Student: The target is a PASTA domain-containing protein from Nonomuraea, possibly just one domain of it: MNQGSKVSLQVSAGLPVPELAGMQRKAAQAALTGAGLKPGAVTRSCSQQPNGQVLATSPKAGSRVQGGTPVALTVARNGTPVPSVVGRPREDARSALAAAGLSVQVREQAVEDESRVGTVLAQSLAPGTCAGAAAQITITAGVAAQSGPDPGESPPTQTPTGPVAGD

The starting design is a 74-residue minibinder: DYYDEEEYIRSLFFEMFLQIVELAEQNGASQEFIDRLYKRYQYYQQELAEYLWNNGPGGDPDDEEEFRRRLLSQ

Predicted starting complex, target first:
């Protein structure tokens, strides 16, 4: 009876993993230690939740495990995945990037290949990058060489095959 | 502690790439060479993104504060 608070009947059922989702990482790690468990590996996932907020545990909350079992945490890295827009029409790209919450800037690059006019040639953030709120992205869009500066026709000192197009 | 340092680094890399393209054009580089520069940028951009995810301020497995402290001590 006097040992009721010690719970000498604690048997092989194990200790339940606490409900940690929604807590900040450090608080979750402290809660694990306080529950007789051990903080495990920490990985990050791109999420709309604040940086460092626990999204999930492994084993899951409520699972029964041995004392001292490491419990892995998945924590948020706040952001939205950057869409892949290279090769797309510039207006479609701008819309997709804006829908992802990015601040879009456009630069123009003169191109001689007509199939690349009006398309995105490069983006400053790689596809899948976890970009924070209001992150800036710059895209390079192809434009017709005649609409801009010289199309880079400096006299080549190397002449791979000579211009057959009448230069 | 959450500053888009990784996004800043990527933007700097992009600006340097564009300057390299401009320099190549000024020196008479062929369109094929410029196209190869764009492909190389795409490749290294992906490598940088993966590296920063695994090792950068948002991907530090041990301590976000320690990563920032190391960065500021540079």
């Amino acid at each position: 009876m006097n040992q009721g608070s010690k719970v000498s009947l604690q048997v092989s059922a194990g200790l339940p993993v606490p409900e940690l989702a929604g807590m900040q990482r450090k608080a979750a790690q402290a809660a694990l230690t306080g529950a007789g468990l051990k903080p495990g590996a920490v990985t990050r996932s791109c999420s709309q939740q604040p940086n460092g907020q626990v999204l999930a545990t492994s084993p899951k909350a409520g699972s029964r495990v041995q004392g001292g079992t490491p419990v892995a945490l998945t924590v948020a890295r706040n952001g939205t995945p950057v869409p892949s827009v290279v090769g797309r029409p510039r207006e479609d790209a701008r819309s997709a990037l804006a829908a992802a919450g990015l601040s879009v800037q456009v630069r123009e690059q003169a191109v001689e290949d007509e199939s690349r006019v009006g398309t995105v040639l490069a983006q400053s953030l790689a596809p899948g990058t976890c970009a924070g709120a209001a992150a800036q992205i710059t895209i390079t869009a192809g434009v017709a060489a005649q609409s801009g500066p010289d199309p880079g026709e400096s006299p080549p000192t190397q002449t791979p095959t000579g211009p057959v197009a009448g230069d | 502690d959450y500053y888009d340092e990784e996004e800043y680094i990527r933007s700097l890399f992009f600006e340097m790439f564009l300057q390299i393209v401009e320099l190549a054009e000024q020196n008479g580089a062929s369109q094929e060479f410029i196209d190869r520069l764009y492909k190389r940028y795409q490749y290294y951009q992906q490598e940088l993104a993966e590296y920063l995810w695994n090792n950068g301020p948002g991907g530090d497995p041990d301590d976000e504060e320690e990563f920032r402290r190391r960065l500021l001590s540079q």

How does it sit?

Tutor: Every structure and binding effect here, however believable, is computed rather than measured. On the binder's first helix, Phe14 lies against target strand residues Ala122, Gln123, Ser124 and Thr138. On its second, Tyr38 and Tyr41 meet target Ala122, while Trp53 rests on target Arg44, Ser45, Arg77 and Cys130. Binder Glu6, Glu15 and Asp35 form salt bridges with target Arg77, Arg107 and Arg116, respectively. Each trial is compared with the parent, the best design so far.

Student: F14S removes the ring lying on those strands. Should it bind worse than the parent?

Tutor: Yes, it is predicted to bind worse. Ser14 touches only target Ser124, and among other shifts, binder Glu15 loses its salt bridge. Serine is probably too small to cover this surface.

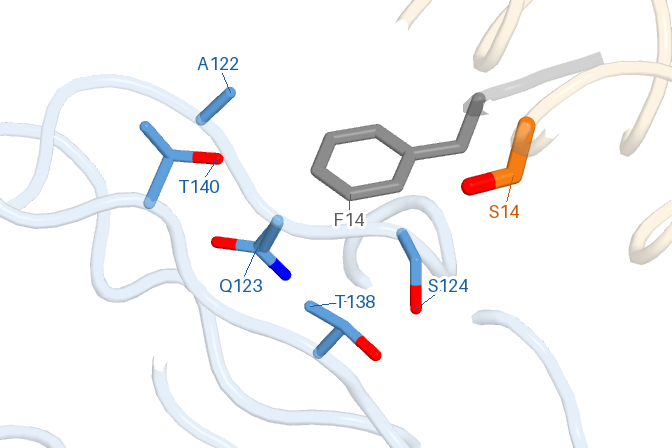
F14S beside target Ala122, Gln123, Ser124 and Thr138, with the old side chain gray, the new one orange and target residues blue. Dashes in these pictures mark polar contacts in a single prediction; the text goes by what most predictions agree on, which may be fewer bonds.

Student: Is F14Q, replacing the same ring, predicted to strengthen or weaken binding?

Tutor: To weaken it greatly. No reliable bound arrangement emerges, so there are no contacts to interpret. Both mutations suggest that this patch needs a large nonpolar face, and Phe14 stays.

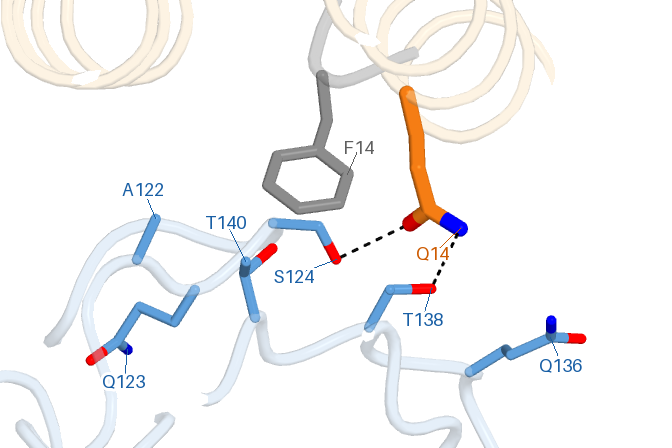
F14Q with target Ala122, Gln123, Ser124 and Thr138.

Student: Binder Gln45, on the second helix, hydrogen-bonds to the target backbone at Gln123 and Ser124 and leans on Ala126. Which way does Q45S move binding?

Tutor: Upward: predicted binding improves, and this becomes the parent. Ser45 only grazes target Ala126, while binder Gln46 gains a hydrogen bond to the backbone of target Pro127, and binder Gly58 loses one to target Arg44. The contacts don't readily explain the gain, though a smaller side chain may let the helix settle better.

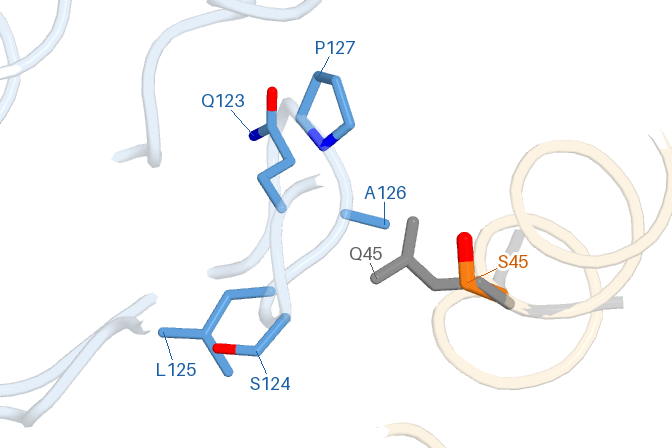
Q45S beside the target stretch from Gln123 to Pro127.

Student: Binder Tyr3, in a loop, has no lasting target contact. Does Y3Q leave affinity intact?

Tutor: Yes, predicted affinity is about the same. Gln3 merely brushes target Ala133, probably too lightly to matter, and the parent stays.

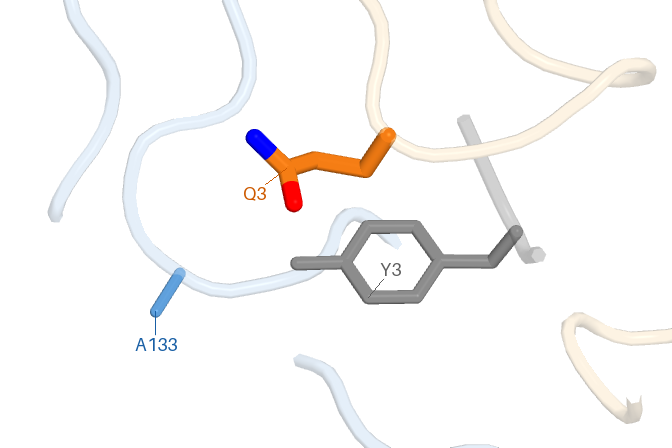
Y3Q near target Ala133, with the old binder overlaid on the new pose.

Student: Binder Asp62, on the third helix, forms a salt bridge with target Lys26. Any benefit from D62Q?

Tutor: Neither benefit nor harm is predicted, so it isn't kept. Gln62 hydrogen-bonds to that lysine, and the backbone of binder Leu52 gains a bond to target Arg44. A neutral polar partner seems sufficient here.

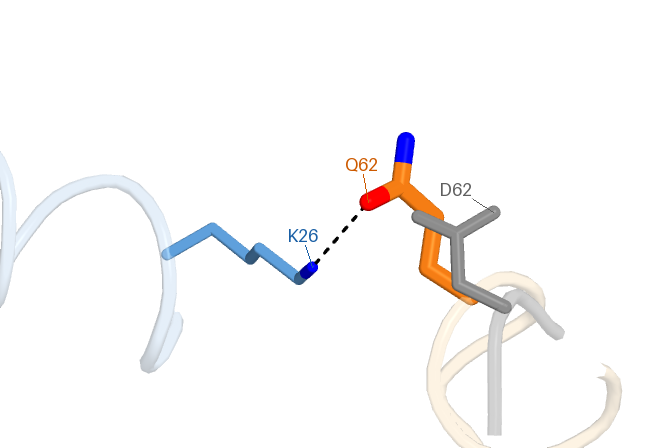
D62Q beside target Lys26.

Student: Binder Asp60, in a loop, rests on target Arg25 and forms salt bridges with it and Lys26. What does D60A do to the interaction?

Tutor: It is predicted to loosen it, so Asp60 stays. Ala60 still touches Arg25, but both bridges vanish. Losing negative charge beside this basic helix probably costs more than the new hydrogen bonds from binder Glu7 and Arg10 repay.

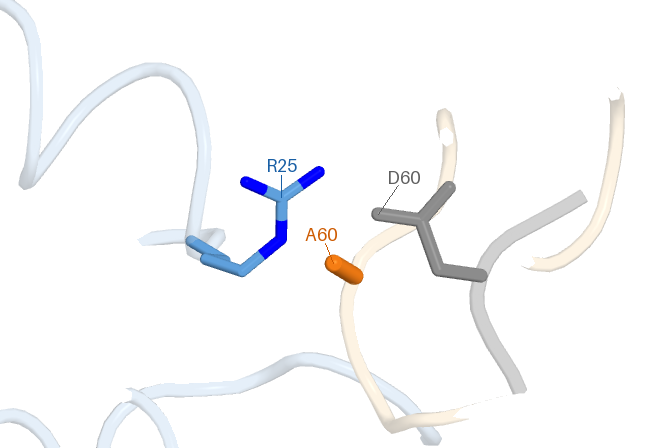
D60A beside target Arg25, with the old binder overlaid on the new pose.

Student: Should Y3N, replacing that unengaged tyrosine, bind worse than the parent?

Tutor: No, it is expected to bind about equally, and isn't kept. Asn3 finds no stable partner either, so the interface apparently gains and loses little.

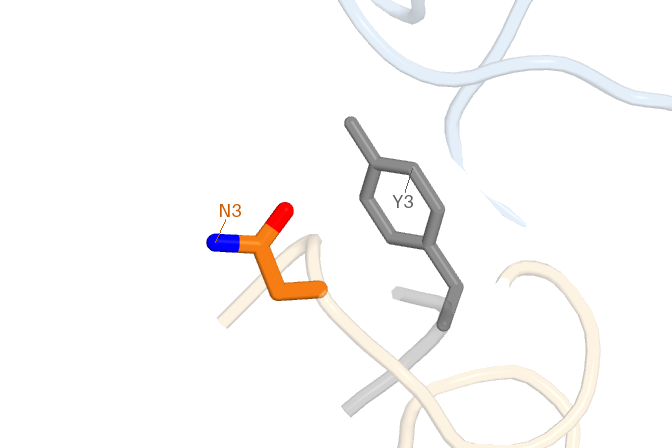
Y3N, with the old binder overlaid on the new pose and no target residue near enough to draw.

Student: And Y3R at the same position: stronger or weaker?

Tutor: Neither; predicted binding holds, and Tyr3 stays. Arg3 hydrogen-bonds to target Asn78 and the Cys130 backbone and touches Gly132. However, it brings positive charge near target Arg77, and binder Gln31, Gln46 and Trp53 each lose a contact. These effects may cancel.

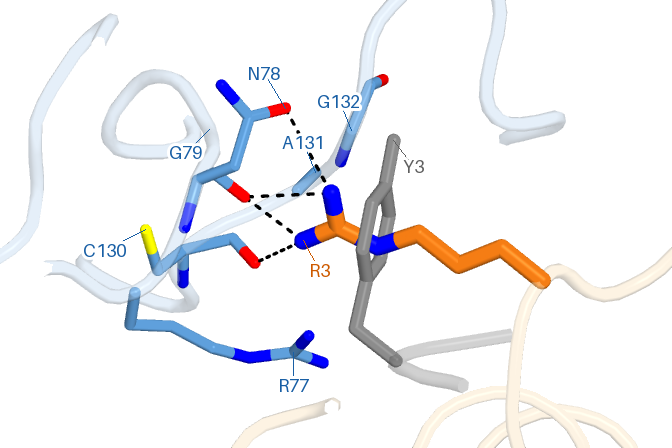
Y3R near target Arg77, Asn78, Cys130 and Gly132, with the old binder overlaid on the new pose.

Student: D60E lengthens the acid paired with target Arg25 and Lys26. In which direction does binding go?

Tutor: There is no clear predicted shift, and the parent stands. Glu60 only skims target Gln24, Arg25 and Gly52, without the salt bridges. Since alanine fares worse, nearby negative charge may matter more than exact pairing.

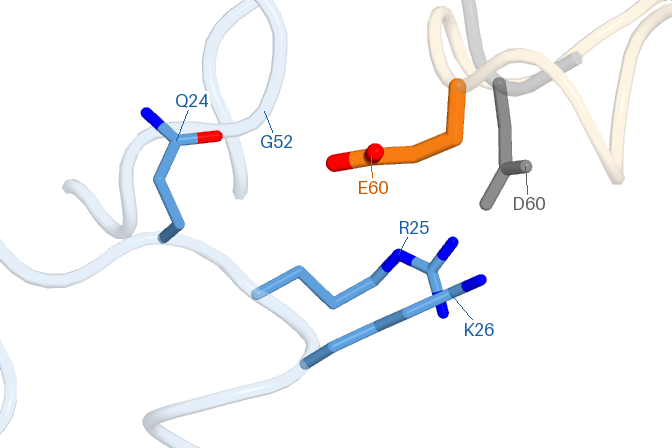
D60E with target Gln24, Arg25, Lys26 and Gly52.

Student: Binder Glu25, on the first helix, hydrogen-bonds to target Gln109. Does affinity survive E25M?

Tutor: Yes, modelled affinity is much the same, though the mutation isn't adopted. Met25 hardly reaches target Gln109 and Ala110, and binder Tyr38 loses its packing against target Gln109 and Thr140. The glutamate's hydrogen bond appears dispensable.

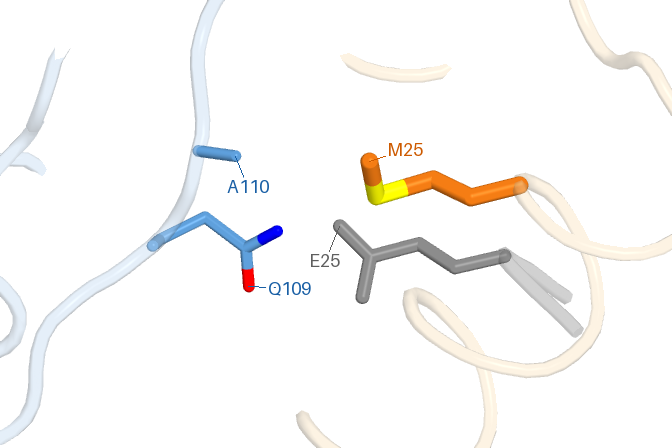
E25M beside target Gln109 and Ala110.

Student: In the parent, Arg10 on the binder's first helix lies against target Leu125 and close to Arg77. Anything to gain from R10Q?

Tutor: Yes, a predicted benefit, so it joins Q45S in the parent. Gln10 keeps the Leu125 contact and hydrogen-bonds to target Thr129 and the Ala126 backbone. Binder Glu7 also gains a bond to the backbone of target Gly132. The neutral amide probably relieves repulsion between the arginines while suiting the nearby polar groups.

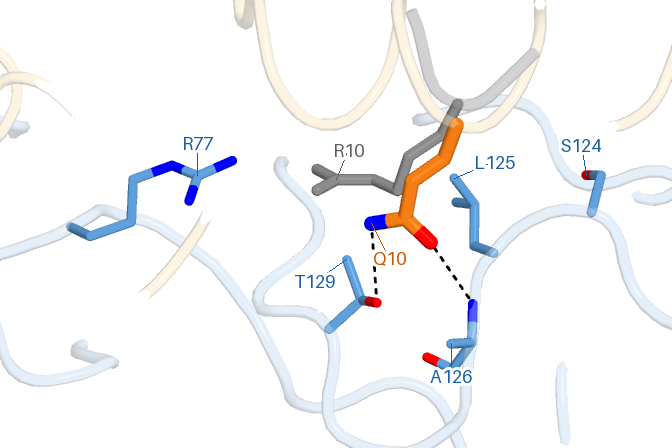
R10Q with target Arg77, Leu125, Ala126 and Thr129.

Student: What does E7I do, replacing the first-helix glutamate that now bonds to target Gly132?

Tutor: Nothing notable; the computed interaction holds, and Glu7 stays. Ile7 nestles against target Leu125 and Ala131, apparently trading a hydrogen bond for nonpolar contact of similar worth.

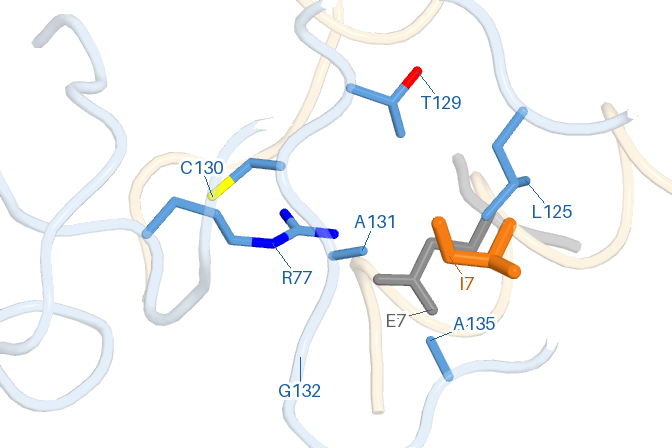
E7I with target Leu125, Ala131 and Gly132.

Student: Binder Tyr3 still lacks a steady partner. Should Y3Q bind worse than this newer parent?

Tutor: No, the prediction is again about level, and it isn't kept. Gln3 now lies against target Arg77 and hydrogen-bonds to the backbone at Asn78 and Cys130. Pinning down a flexible chain end may cost what those contacts earn.

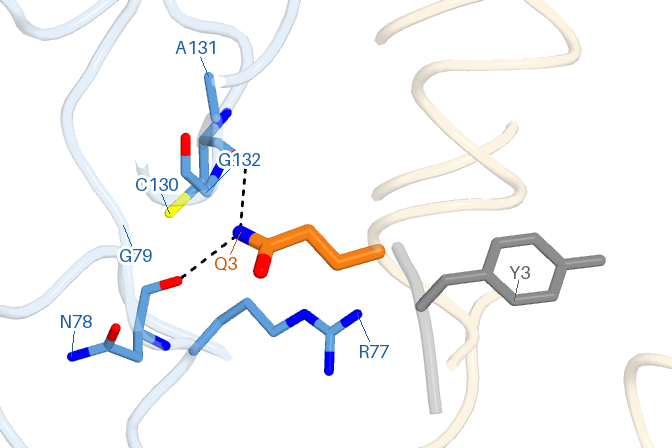
Y3Q near target Arg77, Asn78 and Cys130, with the old binder overlaid on the new pose.

Student: Binder Tyr38 hydrogen-bonds to target Gln109 and presses against it, Leu121, Ala122 and Thr140. Would Y38F strengthen or weaken binding?

Tutor: Neither, by prediction, so Tyr38 remains. Phe38 loses the hydrogen bond but covers the same residues, suggesting that the hydroxyl adds little.

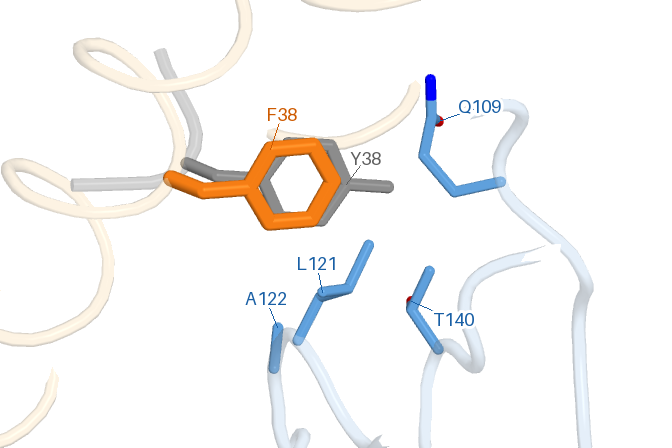
Y38F with target Gln109, Leu121, Ala122 and Thr140.

Student: Binder Asp63, on the third helix, has a salt bridge to target Arg25. Which way does D63A take binding?

Tutor: Predicted binding stays level, and the parent is unchanged. Ala63 makes no persistent contact. The bridge may be expendable because binder Asp60 also pairs with that arginine.

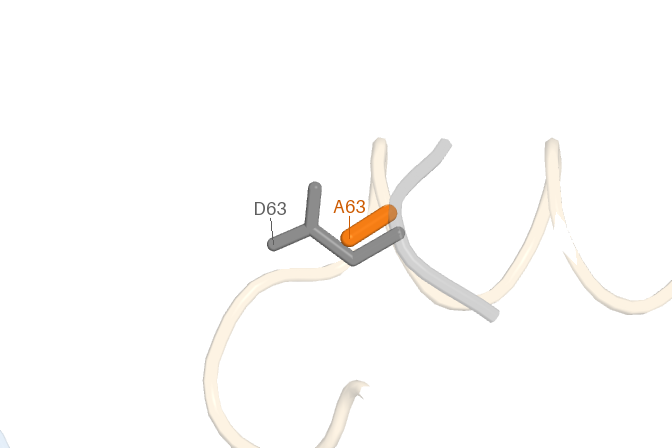
D63A, with the old binder overlaid on the new pose and no target residue near enough to draw.

Student: Does D62E, lengthening the acid paired with target Lys26, preserve affinity?

Tutor: Yes, expected affinity is similar, and Asp62 stays. Glu62 keeps the salt bridge, perhaps because the flexible lysine accommodates either length.

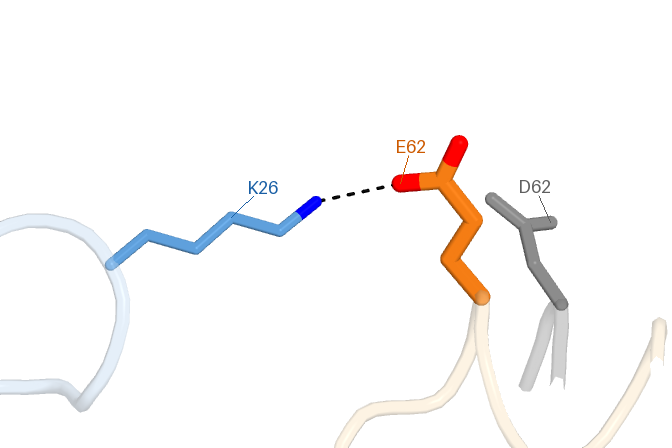
D62E beside target Lys26.

Student: Binder Glu6, on the first helix, now forms salt bridges with target Arg44 and Arg77. Any benefit from E6D?

Tutor: No predicted benefit or harm, so it isn't adopted. The shorter Asp6 pairs only with Arg44, which seems to be enough.

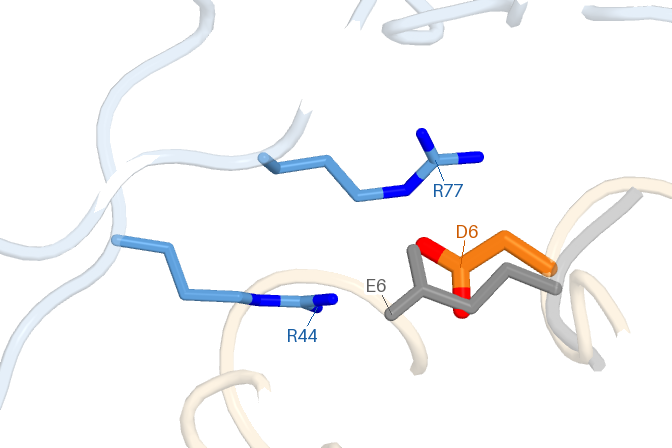
E6D with target Arg44 and Arg77.

Student: Which design comes out best overall?

Tutor: The one carrying Q45S and R10Q, predicted to bind far better than the start, with a confidently modelled interface: DYYDEEEYIQSLFFEMFLQIVELAEQNGASQEFIDRLYKRYQYYSQELAEYLWNNGPGGDPDDEEEFRRRLLSQ

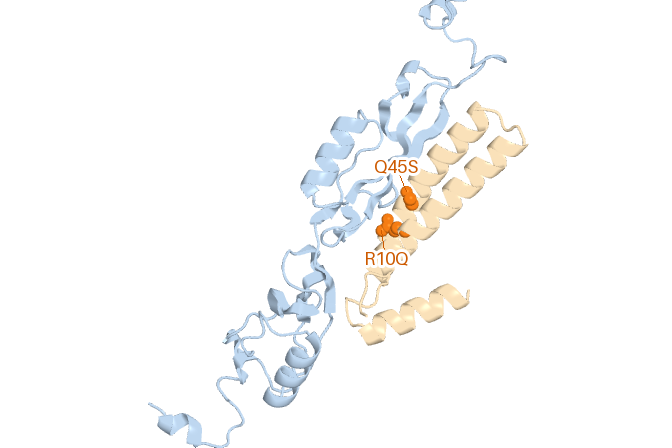
The whole final complex, with the target pale blue, the binder pale orange and the side chains changed by R10Q and Q45S as orange spheres.

Student: What does this target want from a binder, then?

Tutor: The predictions favor aromatic rings over its strands. Binder Phe14 has the clearest support, and position 38 accepts tyrosine or phenylalanine. Binder Tyr41 and Trp53 also line the interface, as do the salt bridges from Glu15 and Asp35, but no trial tests them.

They also favor neutral glutamine at binder position 10, small serine at 45, and an acid at 60 facing target Arg25 and Lys26. Binder positions 3, 6, 7, 25, 62 and 63 tolerate the mutations tried without clear gain, even when contacts are added. For predicted binding, avoid replacing Phe14 with a smaller polar residue, stripping the charge from position 60, or placing arginine at position 10 beside target Arg77.